Engineer: The target is an AFG1/ZapE family ATPase from Gordonia, possibly a single domain of it. The site spans a strand, nearby helices and loops, and the C-terminal tail.

Target sequence: MPPSGRVSETTQTVGLTVRGRRFEVHSERDGCLQASFAHLCDAPVSTIEYLTWARMYPRWTITDVPTFDVADEEAQQRFINLVDILVDEDIAVTFTSPHSLPDFCAAATASRPDAFRMTSRLRLIRSTP

Starting 63-residue minibinder: QYPWIYLNRALLSKMTEEDLEEYKEELLKEFSKGFSEEQQEIFLEEFEKFFERYLRRKRRRKR

Structure prediction before any mutation:
Amino acid sequence: MPPSGRVSETTQTVGLTVRGRRFEVHSERDGCLQASFAHLCDAPVSTIEYLTWARMYPRWTITDVPTFDVADEEAQQRFINLVDILVDEDIAVTFTSPHSLPDFCAAATASRPDAFRMTSRLRLIRSTP
Amino acid sequence: QYPWIYLNRALLSKMTEEDLEEYKEELLKEFSKGFSEEQQEIFLEEFEKFFERYLRRKRRRKR
Repeated sequence: MPPSGRVSETTQTVGLTVRGRRFEVHSERDGCLQASFAHLCDAPVSTIEYLTWARMYPRWTITDVPTFDVADEEAQQRFINLVDILVDEDIAVTFTSPHSLPDFCAAATASRPDAFRMTSRLRLIRSTP
Repeated sequence: QYPWIYLNRALLSKMTEEDLEEYKEELLKEFSKGFSEEQQEIFLEEFEKFFERYLRRKRRRKR
């Protein structure tokens, strides 16, 4: 049953199962994986899941991406790993964030210098039109 | 919220290999403004890896 009333993407969830573990995302409709940064990086998601989903969903939407200074170190590392996979698998991604891409990249590099390589790769991700 | 804007893949698909090389050089100049020397090296590494893969894929599609 579809939800009614005020609904953001964060109030609808879908369960995905990988190797017996269940993970939440917003949607997997029409070959598009829709998930928040929190779904992908604040939960104990591994590169196994990222790769599995990259091969199942050629298009992703990733919402609510914060600056690194407000994400914990494990979430930061997960996002770095995620970007690597999205680039390597040539996934079409739409990111949305309360922050511009330049501001996100500057904050990530300021939080940890090793994030600069990820910010460089991030600029090369295939966008959805 | 801000949608993030990336490298324009539709534009790349219309370019010859020579045009892509010139475009790569222009992007490197533009994107590297304000980067340290170490950051420029990292950025160049990632950019060259991307363009090498892109050209390989483009050549396969033509054949």

How do they meet?

Analyst: The binder's N-terminal loop runs along target F95 to S97, while its second helix faces target F116 to L124. All structures and effects on binding here are computed, not measured. Each step edits the parent, the best design so far.

Engineer: What does Y2N/F31R/F43L do?

Analyst: It is predicted to destabilize the complex greatly, leaving no reliable pose. In the parent, binder Y2 rests against target P98, H99 and S100, F43 meets target F116 and S120, and first-helix F31 grazes target R123. Replacing these aromatic rings may cost both interface and internal packing.

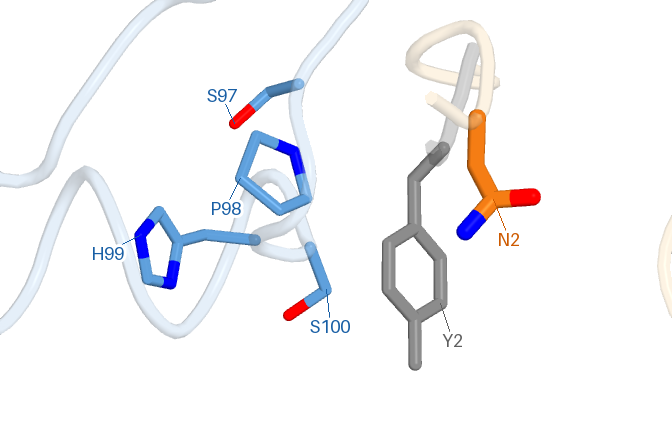
Y2N near target S97 to S100, with the old side chain gray, the new one orange and target residues blue. These views use one predicted model apiece and draw its polar contacts as dashes; the text goes by what most predictions agree on, which may be fewer bonds.

Engineer: And Y6F/I42E?

Analyst: That scores far below the parent, with no trustworthy placement. Binder Y6 lay against target F95 and S127, and second-helix I42 against target F116 and R117. Glutamate may suit that aromatic neighbour poorly despite the nearby arginine, though neither edit is isolated.

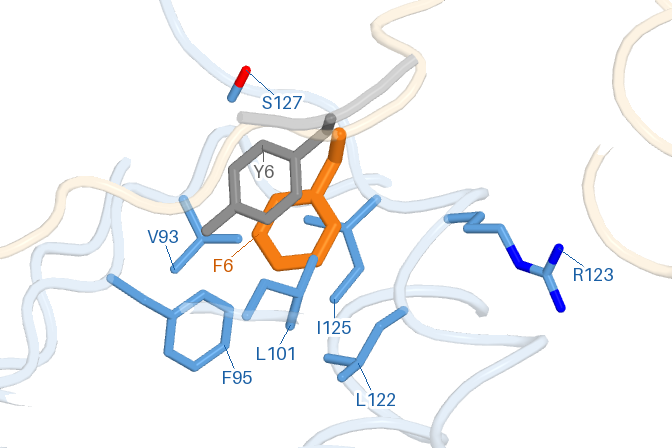
Y6F beside target F95, L101, L122, R123 and S127.

Engineer: What about Y2I/Y6F?

Analyst: This is predicted to strengthen binding and becomes the parent. Binder I2 keeps the backbone hydrogen bond to target S97 and the neighbouring packing. F6 adds target L101, L122 and R123, although binder L7 loses its backbone bond to R123. Dropping the hydroxyl may let the ring settle among the leucines.

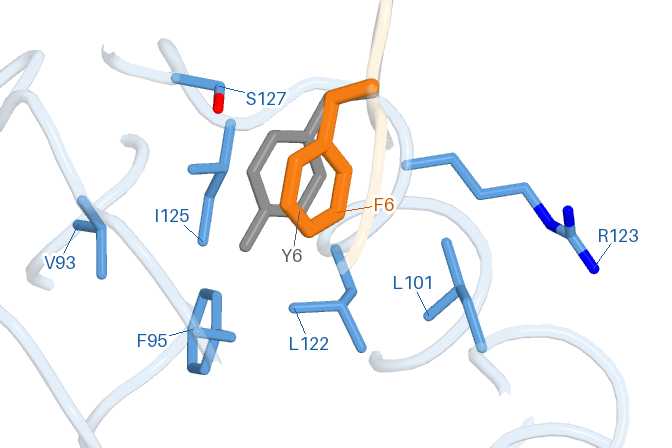
Y6F among target F95, L101, L122 and R123.

Engineer: How does P3K/R9L fare?

Analyst: It is predicted to weaken binding. In the binder's loop, K3 reaches target T94, but L9 loses arginine's salt bridge to target D90 and its hydrogen bond to the L124 backbone. A leucine side chain can supply neither, which may explain the decline.

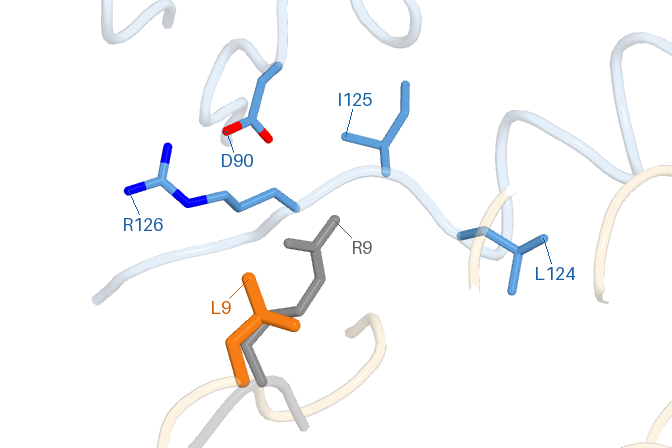
R9L near target D90, L124 and R126.

Engineer: And R9K/F35W/E45F?

Analyst: The step is predicted to be strongly deleterious. Binder K9 still pairs with target D90, and loop residue W35 still meets target F116. However, F45 forfeits the second helix's E45 salt bridge to target R117, and binder F43 leaves F116. Either loss could contribute.

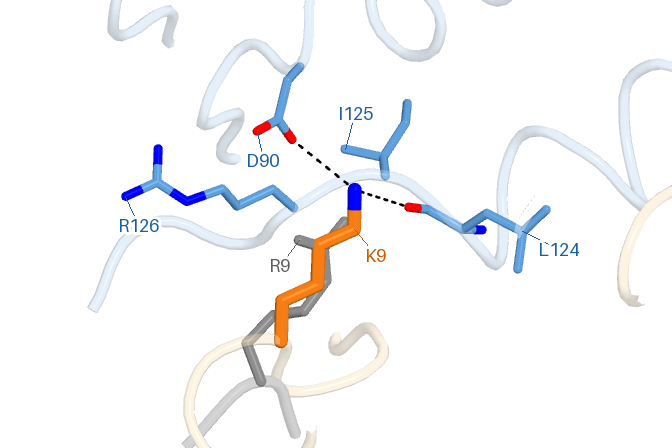
R9K with target D90, L124 and R126.

Engineer: What happens with I42E/F47G?

Analyst: Predicted binding weakens sharply, and the binder cannot be placed with confidence. Its I42 covered target F116 and R117, and its F47 covered target L124. Both edits remove hydrophobic surface, and glycine may also loosen the helix.

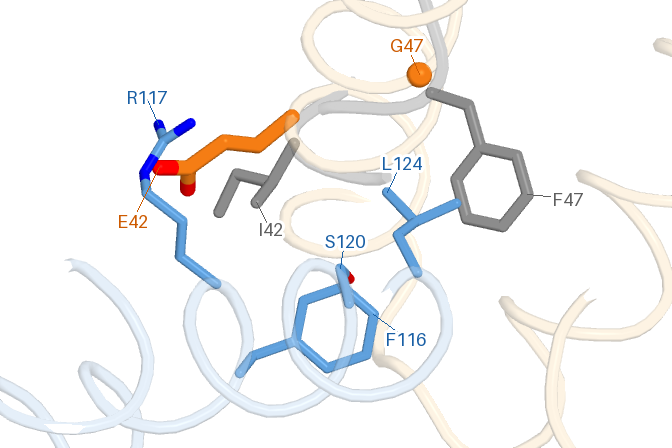
I42E/F47G laid onto the parent's pose, beside target F116, R117, S120 and L124.

Engineer: What about F6T/L7Y/Y23R?

Analyst: It scores above the parent and is carried forward. Binder T6 gives up most of the ring's packing but hydrogen bonds to the target's I125 backbone. Y7 keeps target L124, adds packing against R123 and restores the backbone bond there. These gains may outweigh binder R9's lost salt bridge to target D90. Position 23, in the binder's first helix, has no lasting target contact before or after.

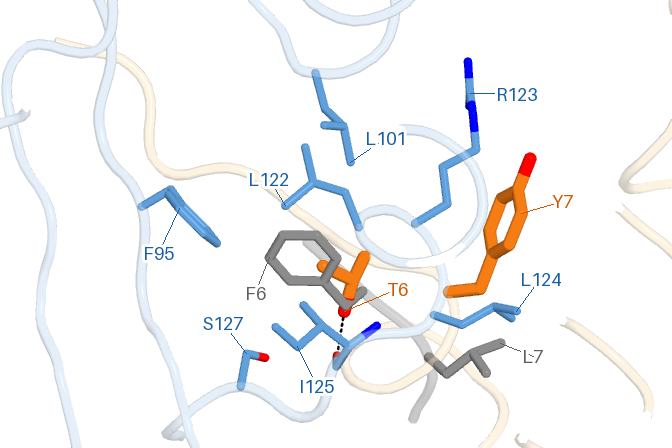
F6T/L7Y near target F95, R123, L124 and I125.

Engineer: And I5Y/Y7F/R57Y?

Analyst: This is predicted to destabilize the complex. Binder position 5 still only brushes target L101, and F7 keeps tyrosine's contacts. The clearest cost may be on the second helix, where Y57 cannot replace arginine's salt bridge to target D90.

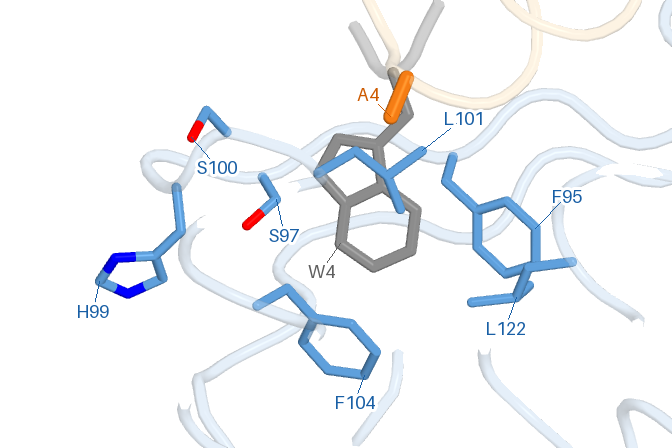
W4A among target F95, L101, F104 and L122.

Engineer: Before moving on, what of W4A/L12Q/I42F, the step just ahead of that one on the same parent?

Analyst: It scores far below the parent, without a dependable pose. Binder W4 nestled among target V65, F95, L101, F104 and L122, a pocket alanine probably cannot fill. Binder L12 only skimmed target L124, while F42 adds bulk where isoleucine met target F116. Like I5Y/Y7F/R57Y, it is discarded.

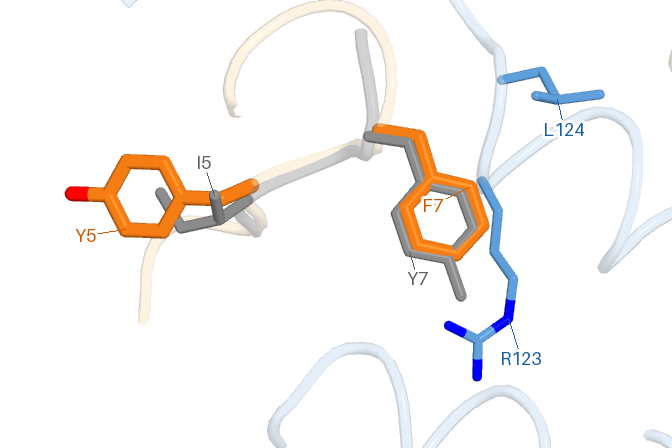
I5Y/Y7F with target R123 and L124.

Engineer: How does I2Y/T6Y do?

Analyst: It is predicted to be deleterious. Binder Y2 loses packing against target H99. Y6 touches more of the target but drops the bond to its I125 backbone, and binder Y7 disengages from target R123 and L124. The larger ring may shift the loop.

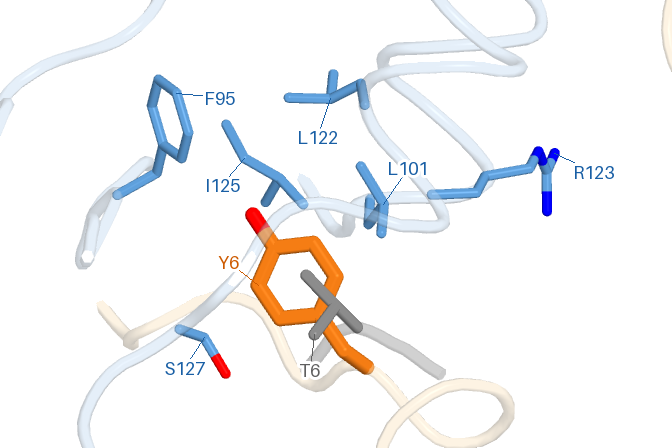
T6Y beside target L101, R123, I125 and S127.

Engineer: And P3K/E45P?

Analyst: Binding is predicted to weaken greatly. Binder K3 gains hydrogen bonds to the backbone of target T128 and P129, but P45 loses the salt bridge to target R117, and Y7 loses its backbone bond to target R123. Proline, lacking an amide hydrogen, may also distort the helix.

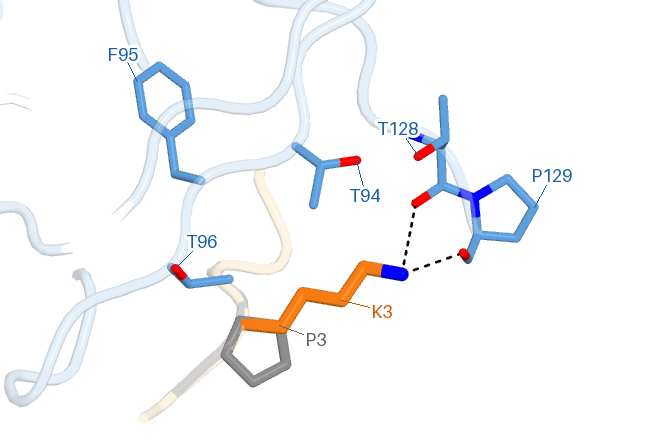
P3K near target T94, T128 and P129.

Engineer: What does P3M/Y7F give?

Analyst: It scores below the parent. Binder M3 meets target T94, where proline only grazed F95 and T96. F7 keeps its backbone bond to target R123 but stops packing against it, and binder F43 leaves target L124. Phenylalanine kept that R123 packing earlier, so the missing hydroxyl is an uncertain explanation.

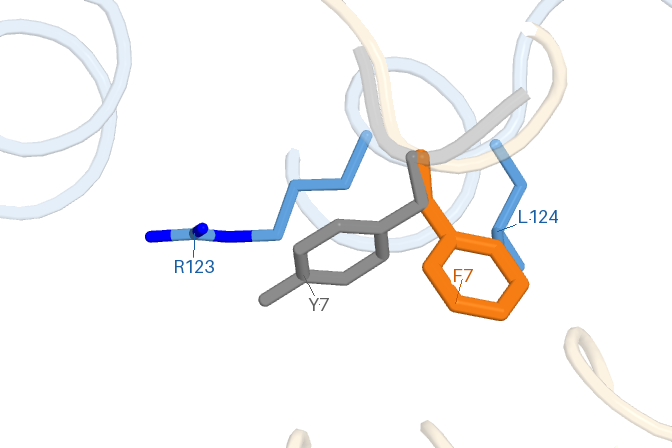
Y7F beside target R123 and L124.

Engineer: And I5V/N8D?

Analyst: This is predicted to stabilize the complex greatly, and both edits are kept. Binder V5, like isoleucine, hardly reaches target L101. D8 trades asparagine's bond to the target's L124 backbone for hydrogen bonds to the S127 and T128 backbone and the T128 side chain. Binder T6 also bonds to target S127. A carboxylate accepts such bonds well, so anchoring the tail is a plausible cause, though valine may contribute.

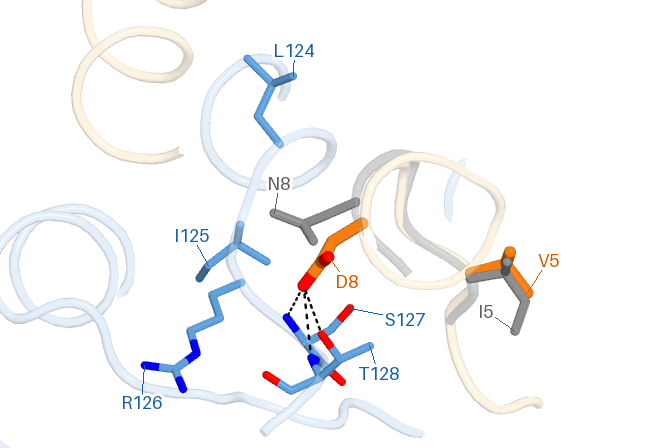
I5V/N8D with target L124 to T128.

Engineer: What about Q1P/I2Y?

Analyst: The pair scores far below the new parent. Binder Q1 hydrogen bonded to target D64, T96 and S97, which proline's nonpolar ring cannot reproduce. Y2 retains its backbone bond but loses target P98 and H99, so the binder's tip probably loosens.

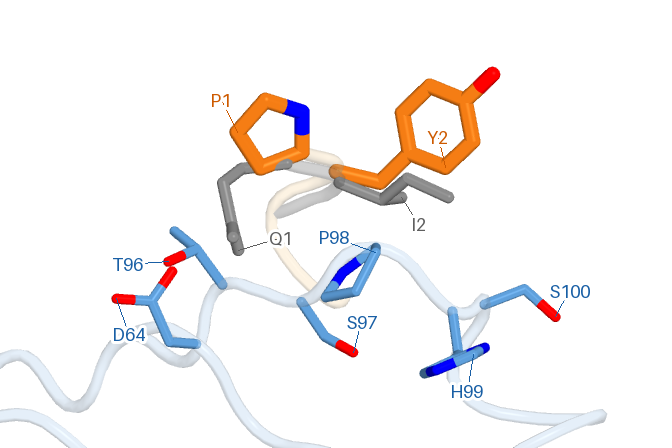
Q1P/I2Y near target D64, T96, S97, P98 and H99.

Engineer: And I2T/R57Y?

Analyst: It is predicted to be neutral, so the parent stays. Binder T2 keeps the backbone bond to target S97 but loses its packing. Y57 exchanges the salt bridge to target D90 for a bond to the P129 backbone, and binder Q1 adds one to the target's D64 backbone. Gains may offset losses.

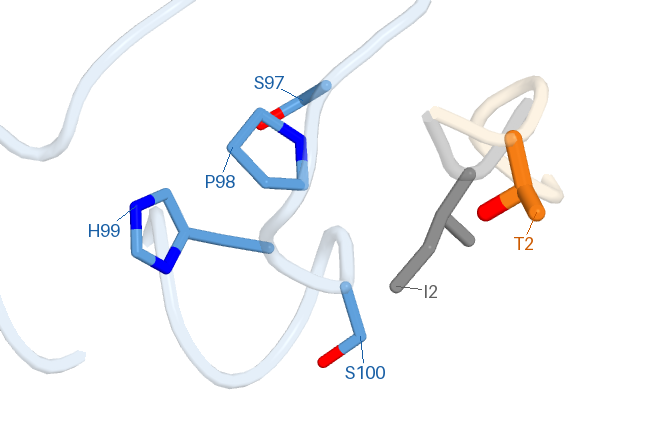
I2T beside target S97 to S100.

Engineer: How about F31H/I42K?

Analyst: That is predicted to be severely deleterious, and no convincing pose emerges. Binder F31 only brushed target L124, so histidine might instead disturb the fold. K42 puts a positive charge where isoleucine met target F116 and R117, possibly repelling the arginine.

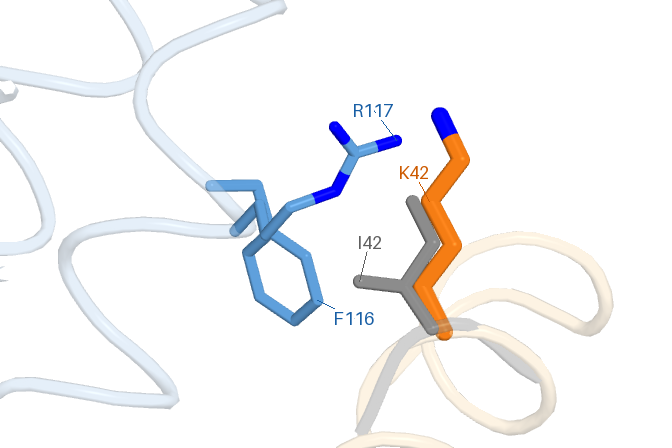
I42K near target F116 and R117.

Engineer: What does I2Y/F47I/R57Q do?

Analyst: It is predicted to weaken binding substantially. Binder Y2 adds target S100 and I47 meets target L124 more closely, but Q57 loses target D90 and R126, and T6 leaves target S127. With binder R9 picking up D90, the contacts do not explain so large a drop.

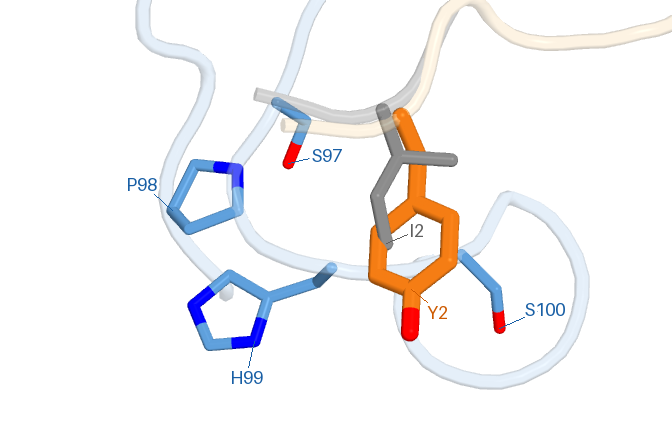
I2Y with target S97 to S100.

Engineer: And W4F/R57K/R61A?

Analyst: It scores far below the parent. Binder F4 touches the same pocket but lacks the indole NH, losing the bond to the target's H99 backbone. K57 keeps the salt bridge to target D90, while A61, near the helix end, loses its bond to target P129. Binder D8 also releases the target's T128 backbone, so the cost may be shared.

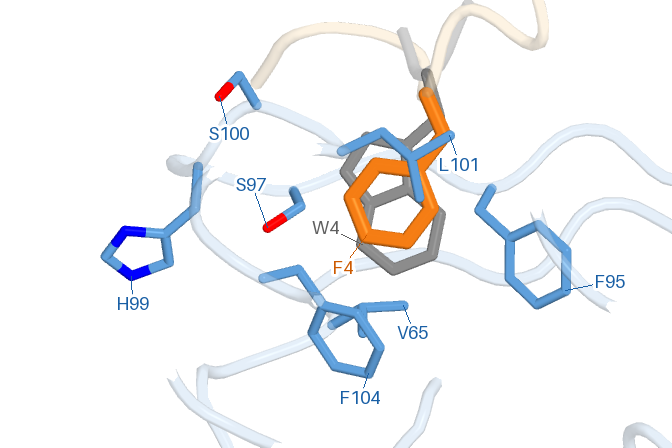
W4F among target V65, F95, H99, L101 and F104.

Engineer: Which design is best overall?

Analyst: The one carrying Y2I/I5V/Y6T/L7Y/N8D/Y23R. It scores far above the start, and its interface is confidently predicted.

Final sequence: QIPWVTYDRALLSKMTEEDLEERKEELLKEFSKGFSEEQQEIFLEEFEKFFERYLRRKRRRKR

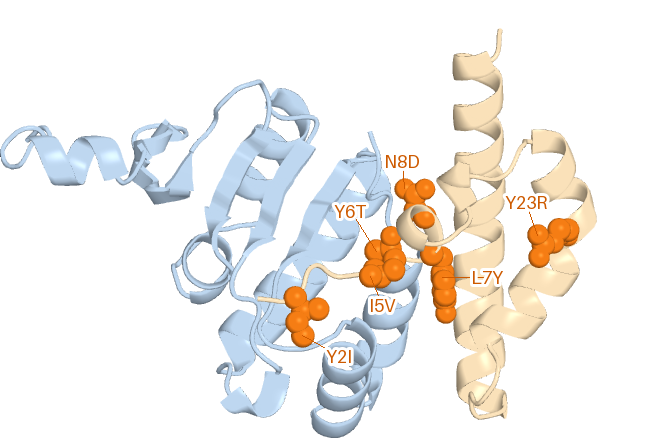
The final complex, with the target pale blue, the binder pale orange and side chains that differ from the start as orange spheres.

Engineer: What does this target want from a binder?

Analyst: Edits came in groups, so individual preferences are inferred. In the binder's loop, the predictions favor hydrogen-bonding Q1, a compact branched residue at 2, and W4 in the hydrophobic pocket. They favor small, polar T6 and acidic D8 against the target's tail, with Y7 over target R123 and L124.

On the second helix, they favor aliphatic I42 against target F116, aromatic F43 and F50 against target L124, and acidic E45 and E46 facing target R117 and R121. Binder R57 pairs with target D90, though other contacts may compensate for it. They argue against shrinking binder W4, returning tyrosine to 2, placing charge or bulk at 42, removing the acid at 45, or putting glycine or proline into that helix.